Engineer: The target is a VapC family toxin from a type II toxin-antitoxin system in Acidobacteriota. Its site is mostly helical, and the binder is a 68-residue minibinder.

Target sequence: MILLDTHVWLWMVDDLPSLHSTVRKPIAEAADKRELFLSPISMWEISLKASRRKLDLGMPVRKWLHTAVERSRVLLAPIDVEVACECAALPTDFHGDPADRIIAATARAEGFTLVTHDKTLLQLAKRGYFRALAT

Starting binder: QDDRGFEIDPDTGEVRLPPGSFFDIVMSALQAPGPEEFSPDVRARIAAMSPDDQAALYSMVDLLRRAQ

Predicted starting complex, target first:
């Protein structure tokens, strides 16, 4: 079971062939098995950045989100009390932004492998907090 | 009963959280400036939680407010 971070999801939807094959193949396989997950926090992050003009989707955010979910075939991982508890349990020296903290907490709560290129998340995975695939 | 599936409105493309889910309550709470402005539904859902779960909810609301 694979969890995408926000940036990898944007890449996948925009230009899947640009992802390295060591990441692209596991993503495609997980999507086919209905084992590809996204946190709802990634949708919130995209909406927030688009509203602040820090991200240009070239279309209304709601239309983009709908198309992206359909095309990527992601399933949405819940943000529940367990995820909130895992956010609080992350090490005090982890300085990821709020979305990164929720994504890391989701990977821990559900036992997902996180696909990311974020060095802070990869260092947390290297410390054994969750499994990761580097892009 | 909680519907854990997300819904996409076929006419508008709107993505909706499962009503009454934990994250739906978090997002509803974020719309208020503070706890005194929570809707009756949000207040009732929070009041039904254990003290530890309430602390987890408020911690997540605070986390997300820093992102705004």
């Amino acid at each position: 079971m694979i969890l995408l971070d926000t940036h990898v999801w944007l890449w996948m939807v925009d230009d899947l062939p640009s992802l390295h094959s060591t990441v692209r193949k596991p993503i495609a396989e997980a999507a086919d098995k209905r084992e590809l997950f996204l946190s709802p926090i990634s949708m919130w992050e995209i909406s927030l950045k688009a509203s602040r003009r820090k991200l240009d989707l070239g279309m209304p955010v709601r239309k983009w989100l709908h198309t992206a979910v359909e095309r990527s075939r992601v399933l949405l991982a819940p943000i529940d009390v367990e995820v909130a508890c895992e956010c609080a349990a992350l090490p005090t020296d982890f300085h990821g932004d709020p979305a990164d903290r929720i994504i890391a907490a989701t990977a821990r709560a559900e036992g997902f492998t996180l696909v990311t290129h974020d060095k802070t998340l990869l260092q947390l995975a290297k410390r054994g907090y969750f499994r990761a695939l580097a892009t | 009963q909680d519907d854990r599936g997300f819904e996409i409105d076929p006419d508008t493309g709107e993505v909706r959280l499962p009503p009454g889910s934990f994250f739906d309550i978090v997002m509803s709470a974020l719309q208020a400036p503070g706890p005194e402005e929570f809707s009756p539904d949000v207040r009732a859902r929070i009041a039904a939680m254990s003290p530890d779960d309430q602390a987890a909810l408020y911690s997540m609301v605070d986390l997300l407010r820093r992102a705004q």

Analyst: Every structure and binding outcome here comes from computation, with nothing measured experimentally.

Engineer: Trial 1 is L64A, in the binder's third helix. The leucine rests against target I41, W44 and I102. What happens?

Analyst: It is predicted to weaken binding, and no reliable pose emerges. Alanine is probably too short to fill the space between those hydrophobic side chains.

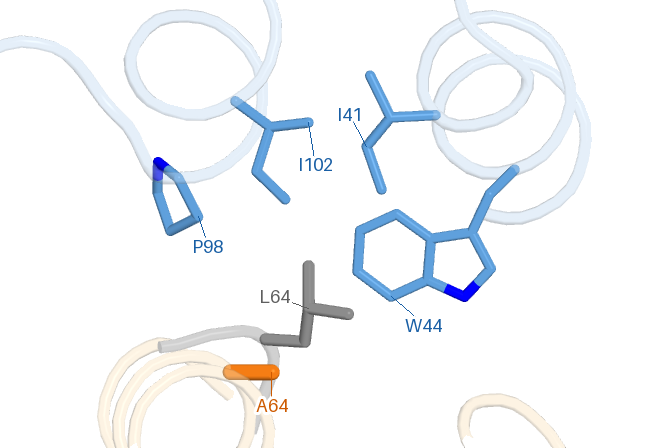
L64A overlaid on the earlier pose, with the old side chain gray, the new one orange, and target I41, W44, P98 and I102 blue. Here and below, any dashes link polar atoms that lie close in one sampled model; the discussion ignores those that don't recur across predictions.

Engineer: Trial 2 combines F23Y, A56V and Q68Y. F23, in the first helix, touches target P40 and I79, while A56 grazes target A84 and C85. The terminal Q68 contacts target W44 and has a backbone hydrogen bond with R52.

Analyst: This variant is less likely to bind, by the model. Its placement is uncertain, and the three effects cannot be separated.

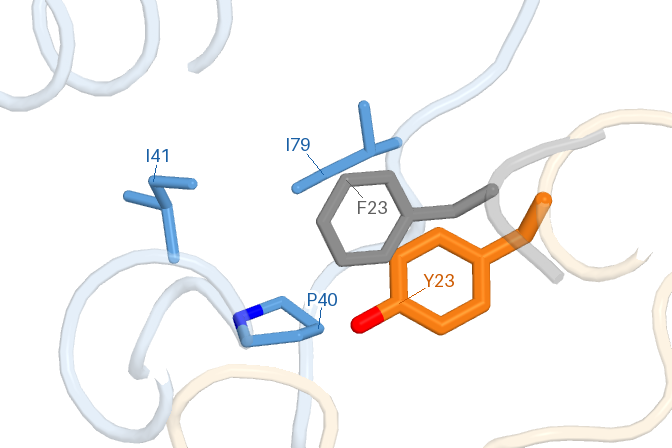
F23Y overlaid on the earlier pose, near target P40, I41 and I79.

Engineer: Trial 3 makes M27I, L64E and Q68L. All three original residues touch target W44.

Analyst: Predicted binding is far weaker, with no dependable pose. Burying a charge at position 64 is a plausible cost, though the other substitutions may contribute.

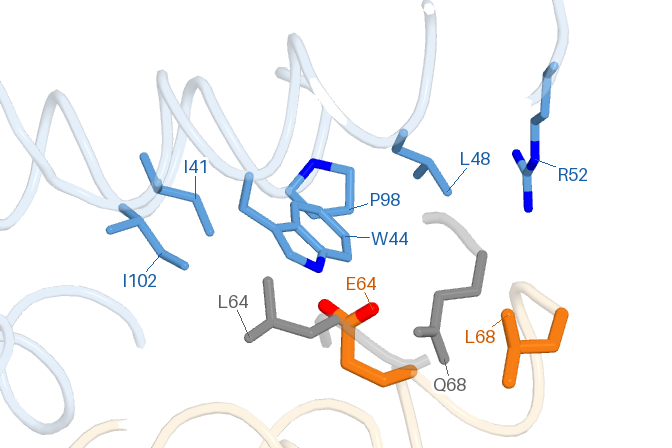
L64E and Q68L on the earlier pose, with target I41, W44, R52 and I102.

Engineer: Trial 4 is F6Y, in a binder loop that lies against target P40 and L76.

Analyst: It is expected to be a stronger binder and becomes the current lead. Tyrosine keeps the ring and the same partners, so the contacts do not explain the gain.

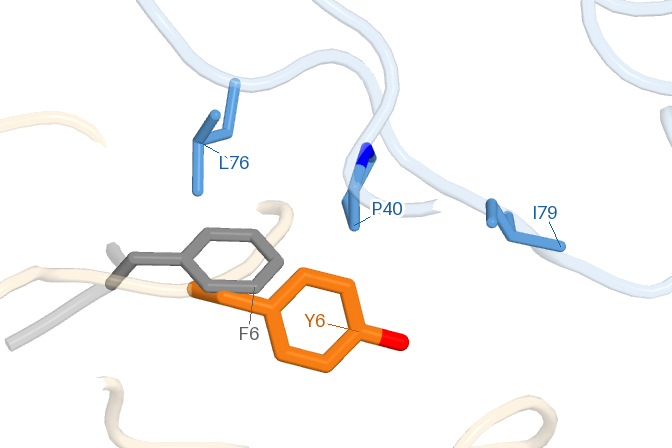
F6Y beside target P40, L76 and I79.

Engineer: What about Q1E in trial 5? That first residue has no lasting target contact.

Analyst: Predicted binding is about the same, so the lead stands. The glutamate stays free too. Binder R4 gains a hydrogen bond to target H66, and binder I8 a backbone one to target R62, without evident benefit.

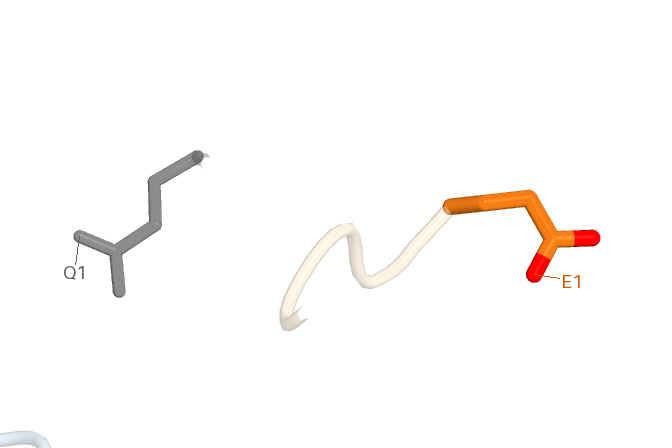
Q1E, with the old binder overlaid on the new pose and no target residue nearby.

Engineer: Trial 6 brings R4L, F23L and Q68L. In the current lead, R4 has no stable partner, F23 touches target I79, and Q68 only brushes target W44 and R52.

Analyst: By the model, it is far less likely to bind, and its pose is unresolved. Losing the ring at position 23 may matter, but this trial does not isolate it.

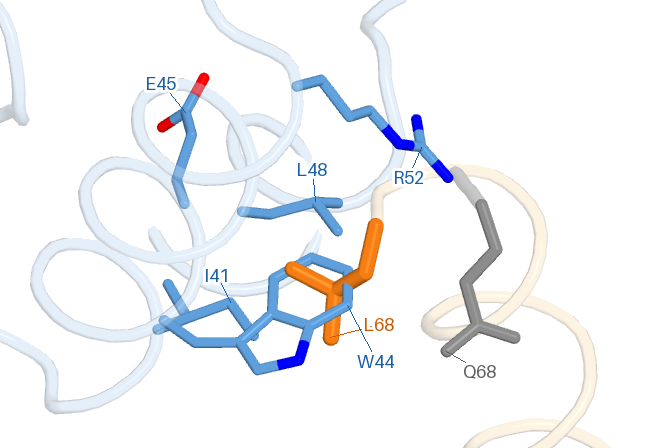
Q68L on the earlier pose, near target W44, L48 and R52.

Engineer: Trial 7 is F23D alone, replacing the ring that meets target I79.

Analyst: That is predicted to weaken binding greatly. No trustworthy pose remains, probably because a short, charged side chain suits this hydrophobic patch poorly.

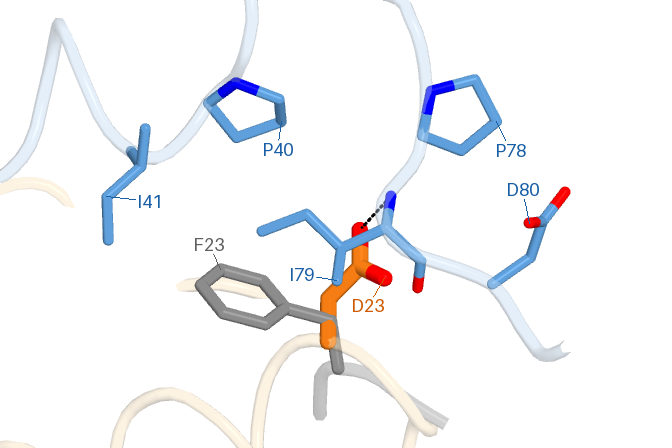
F23D with target P40, I41, I79 and D80.

Engineer: Trial 8 is G5N, at a loop glycine without a steady target contact.

Analyst: The likelihood of binding barely moves in the model, and the substitution is not kept. Asparagine finds no partner either.

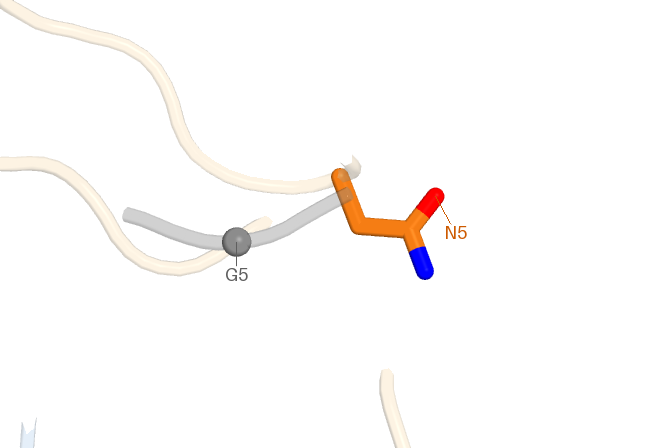
G5N, with no target residue close enough to show.

Engineer: Trial 9 changes its neighbor, also without a regular partner, through R4I.

Analyst: Expected binding is essentially unchanged, so the lead keeps arginine. Isoleucine reaches target P78, but that contact apparently adds little.

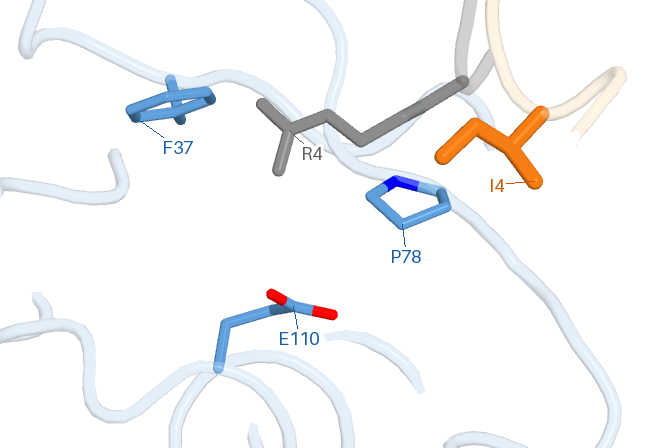
R4I with target F37, P78 and E110.

Engineer: Trial 10 is G13D, in the second strand, where glycine just grazes target R62.

Analyst: This is predicted to strengthen binding, and it joins F6Y in the current lead. D13 lies against target V61 and forms a backbone hydrogen bond with S47. Elsewhere, binder R4 gains a hydrogen bond to target H66, and binder M27 settles against target W44. Better seating of the strand may explain the gain, which need not come from the charge.

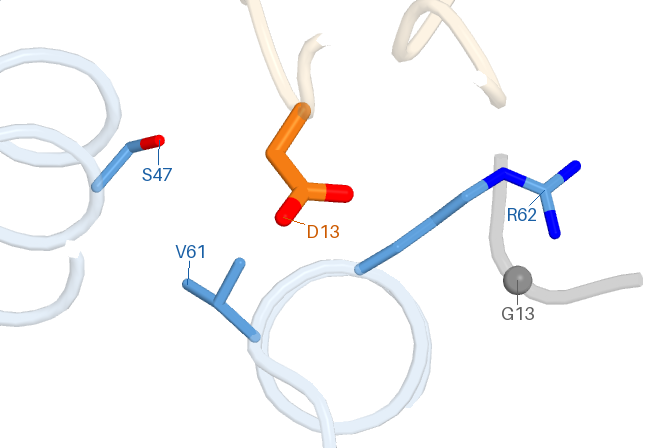
G13D near target S47, V61 and R62, with the old binder overlaid on the new pose.

Engineer: Trial 11 is F23V. The phenylalanine now touches target I41 and I79.

Analyst: A much weaker binder is expected, with no reliable placement. Valine is hydrophobic but short, which suggests that this position needs reach as well.

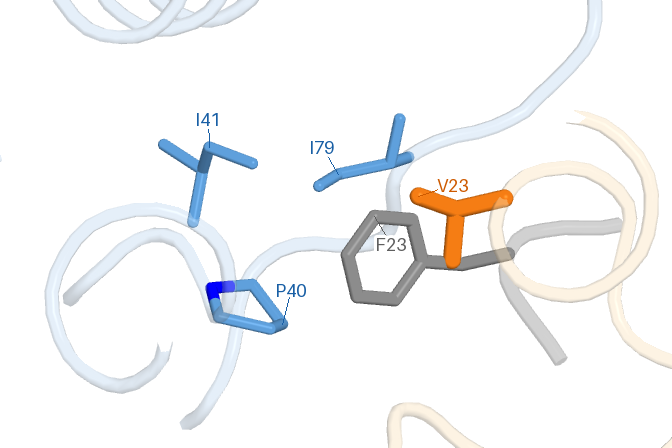
F23V beside target P40, I41 and I79.

Engineer: Trial 12 is D2N, at a loop residue with no persistent target contact.

Analyst: Predicted binding holds level, and the lead stays. Asparagine makes no steady contact either, so this charge seems unimportant.

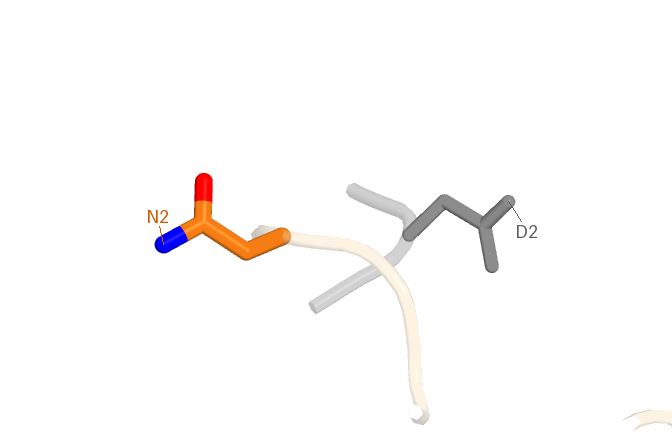
D2N, with no target residue in range.

Engineer: Trial 13 is F22P, in the first helix. The ring lies across target D80, V81 and A84.

Analyst: Binding becomes far less likely, by the model, and the pose is uncertain. Proline removes the broad ring and lacks a backbone NH, so it could cost both packing and helix shape.

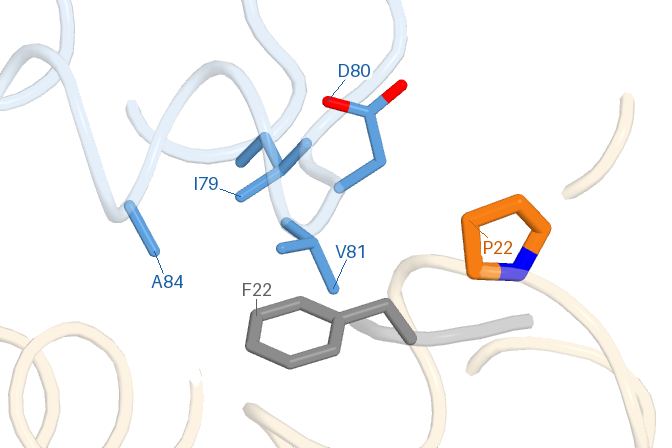
F22P with target I79, D80, V81 and A84.

Engineer: Trial 14 takes F23Y by itself, at the ring contacting target I41 and I79.

Analyst: It is expected to bind about as well, and the lead retains phenylalanine. Tyrosine still meets I79. Set against aspartate and valine, this suggests that a large aromatic ring is what counts. Trial 2's decline may therefore involve its other substitutions, although the background differs.

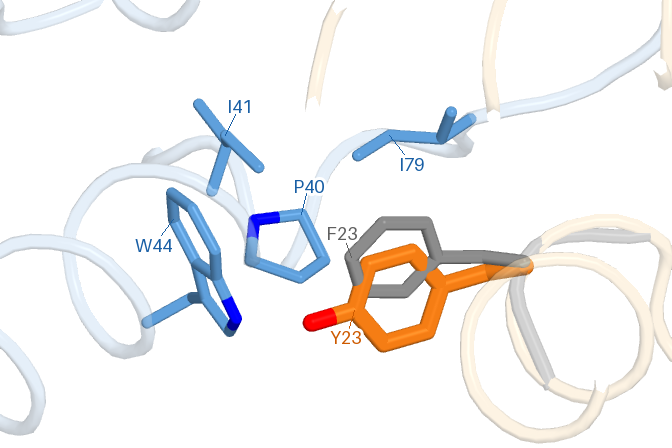
F23Y among target P40, I41, W44 and I79.

Engineer: Trial 15 is Q68S. Here glutamine leans on target W44 and has its backbone hydrogen bond with R52.

Analyst: There is little change in predicted binding, and it is not adopted. Serine only skims R52, so those terminal contacts appear dispensable.

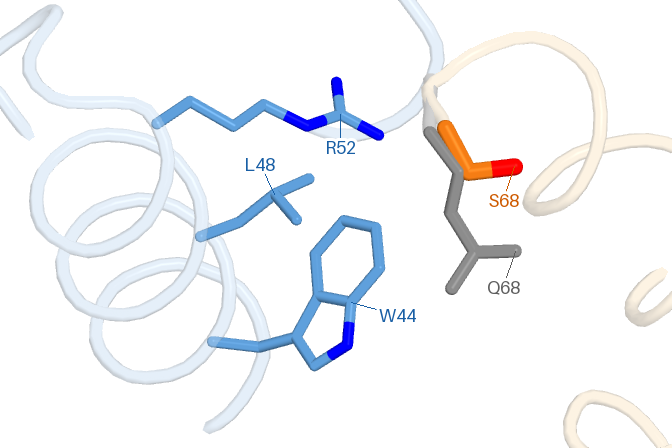
Q68S near target W44, L48 and R52.

Engineer: Trial 16 combines Y6N, M27W and Q68A. Y6 now touches target M43, H66, V69 and L76, with a hydrogen bond to H66. M27 and Q68 both meet target W44, and Q68 also bonds to R52.

Analyst: Together they are predicted to weaken binding sharply, leaving no credible pose. Losing the ring at position 6 or crowding W44 with another tryptophan could be responsible, but neither is tested alone.

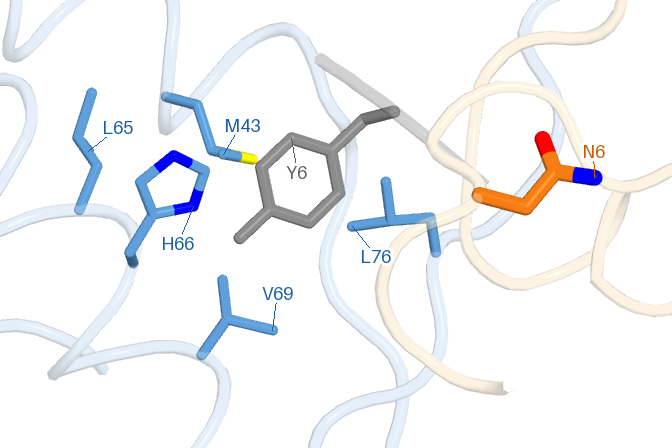
Y6N on the earlier pose, with target M43, H66, V69 and L76.

Engineer: Trial 17 makes G5N, E37D and V42T. G5 brushes target L76, while E37 in a loop and V42 in the second helix have no steady target partners.

Analyst: This design is more likely to bind, by the model, and all three enter the current lead. None of the new residues holds a target contact, though binder V15 gains packing against target P40 and W44. The effect may be indirect. G5N alone is neutral on an earlier lead, and no single substitution can take the credit.

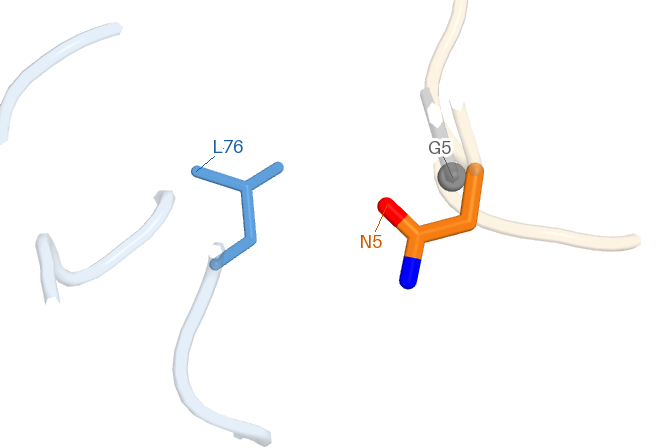
G5N beside target L76.

Engineer: Trial 18 repeats D2N on this lead, where the aspartate still lacks a stable contact.

Analyst: Predicted binding is much the same, so the substitution is left out. N2 grazes target E70, and binder V15 loses its packing against target W44, suggesting that this contact alone is not decisive.

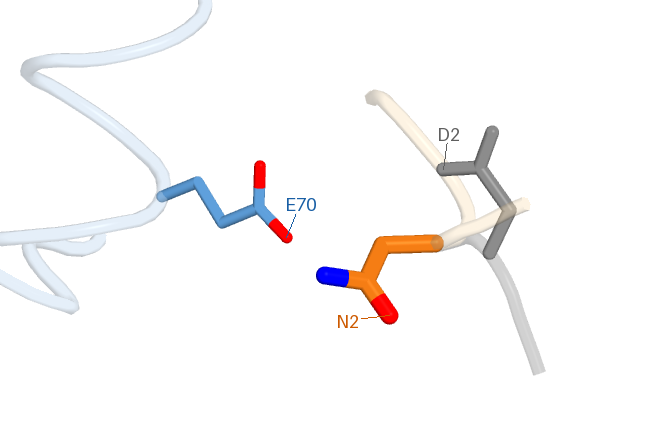
D2N near target E70.

Engineer: Which design is best overall?

Analyst: The one from trial 17, carrying G5N, F6Y, G13D, E37D and V42T. It is expected to be a far stronger binder than the start, and its interface is modelled with confidence.

Final binder: QDDRNYEIDPDTDEVRLPPGSFFDIVMSALQAPGPEDFSPDTRARIAAMSPDDQAALYSMVDLLRRAQ

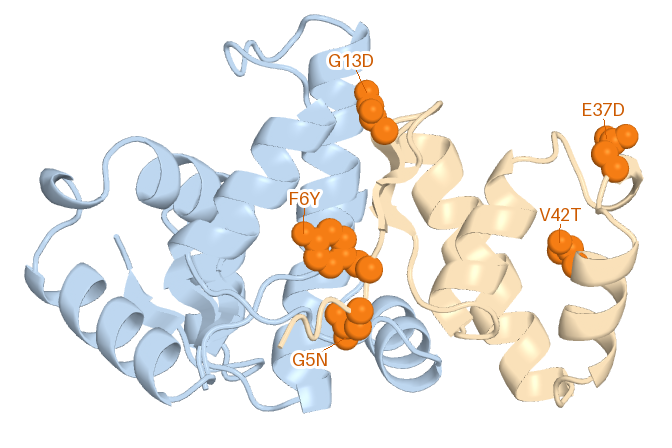
The final complex, with the target pale blue, the binder pale orange, and side chains that differ from the start as orange spheres.

Engineer: What does this target want from a binder?

Analyst: The predictions favor large nonpolar side chains at the core of the interface: an aromatic ring at binder position 23 against target I41 and I79, phenylalanine at 22 over target D80, V81 and A84, and leucine at 64 among target I41, W44 and I102. Binder M60 and L63 also meet target I102, and binder M27 and A67 meet target W44, though none is tested individually.

Alongside that core, they favor tyrosine at binder position 6, near target H66 and L76, and aspartate at 13, by target S47 and V61. Binder N5, D37 and T42 are favored as a set, while the single substitutions at 1, 2, 4 and 68 make little difference.

They argue against short side chains at 23, whether charged or hydrophobic, against alanine at 64 and proline at 22, and, less certainly, against a charge at 64.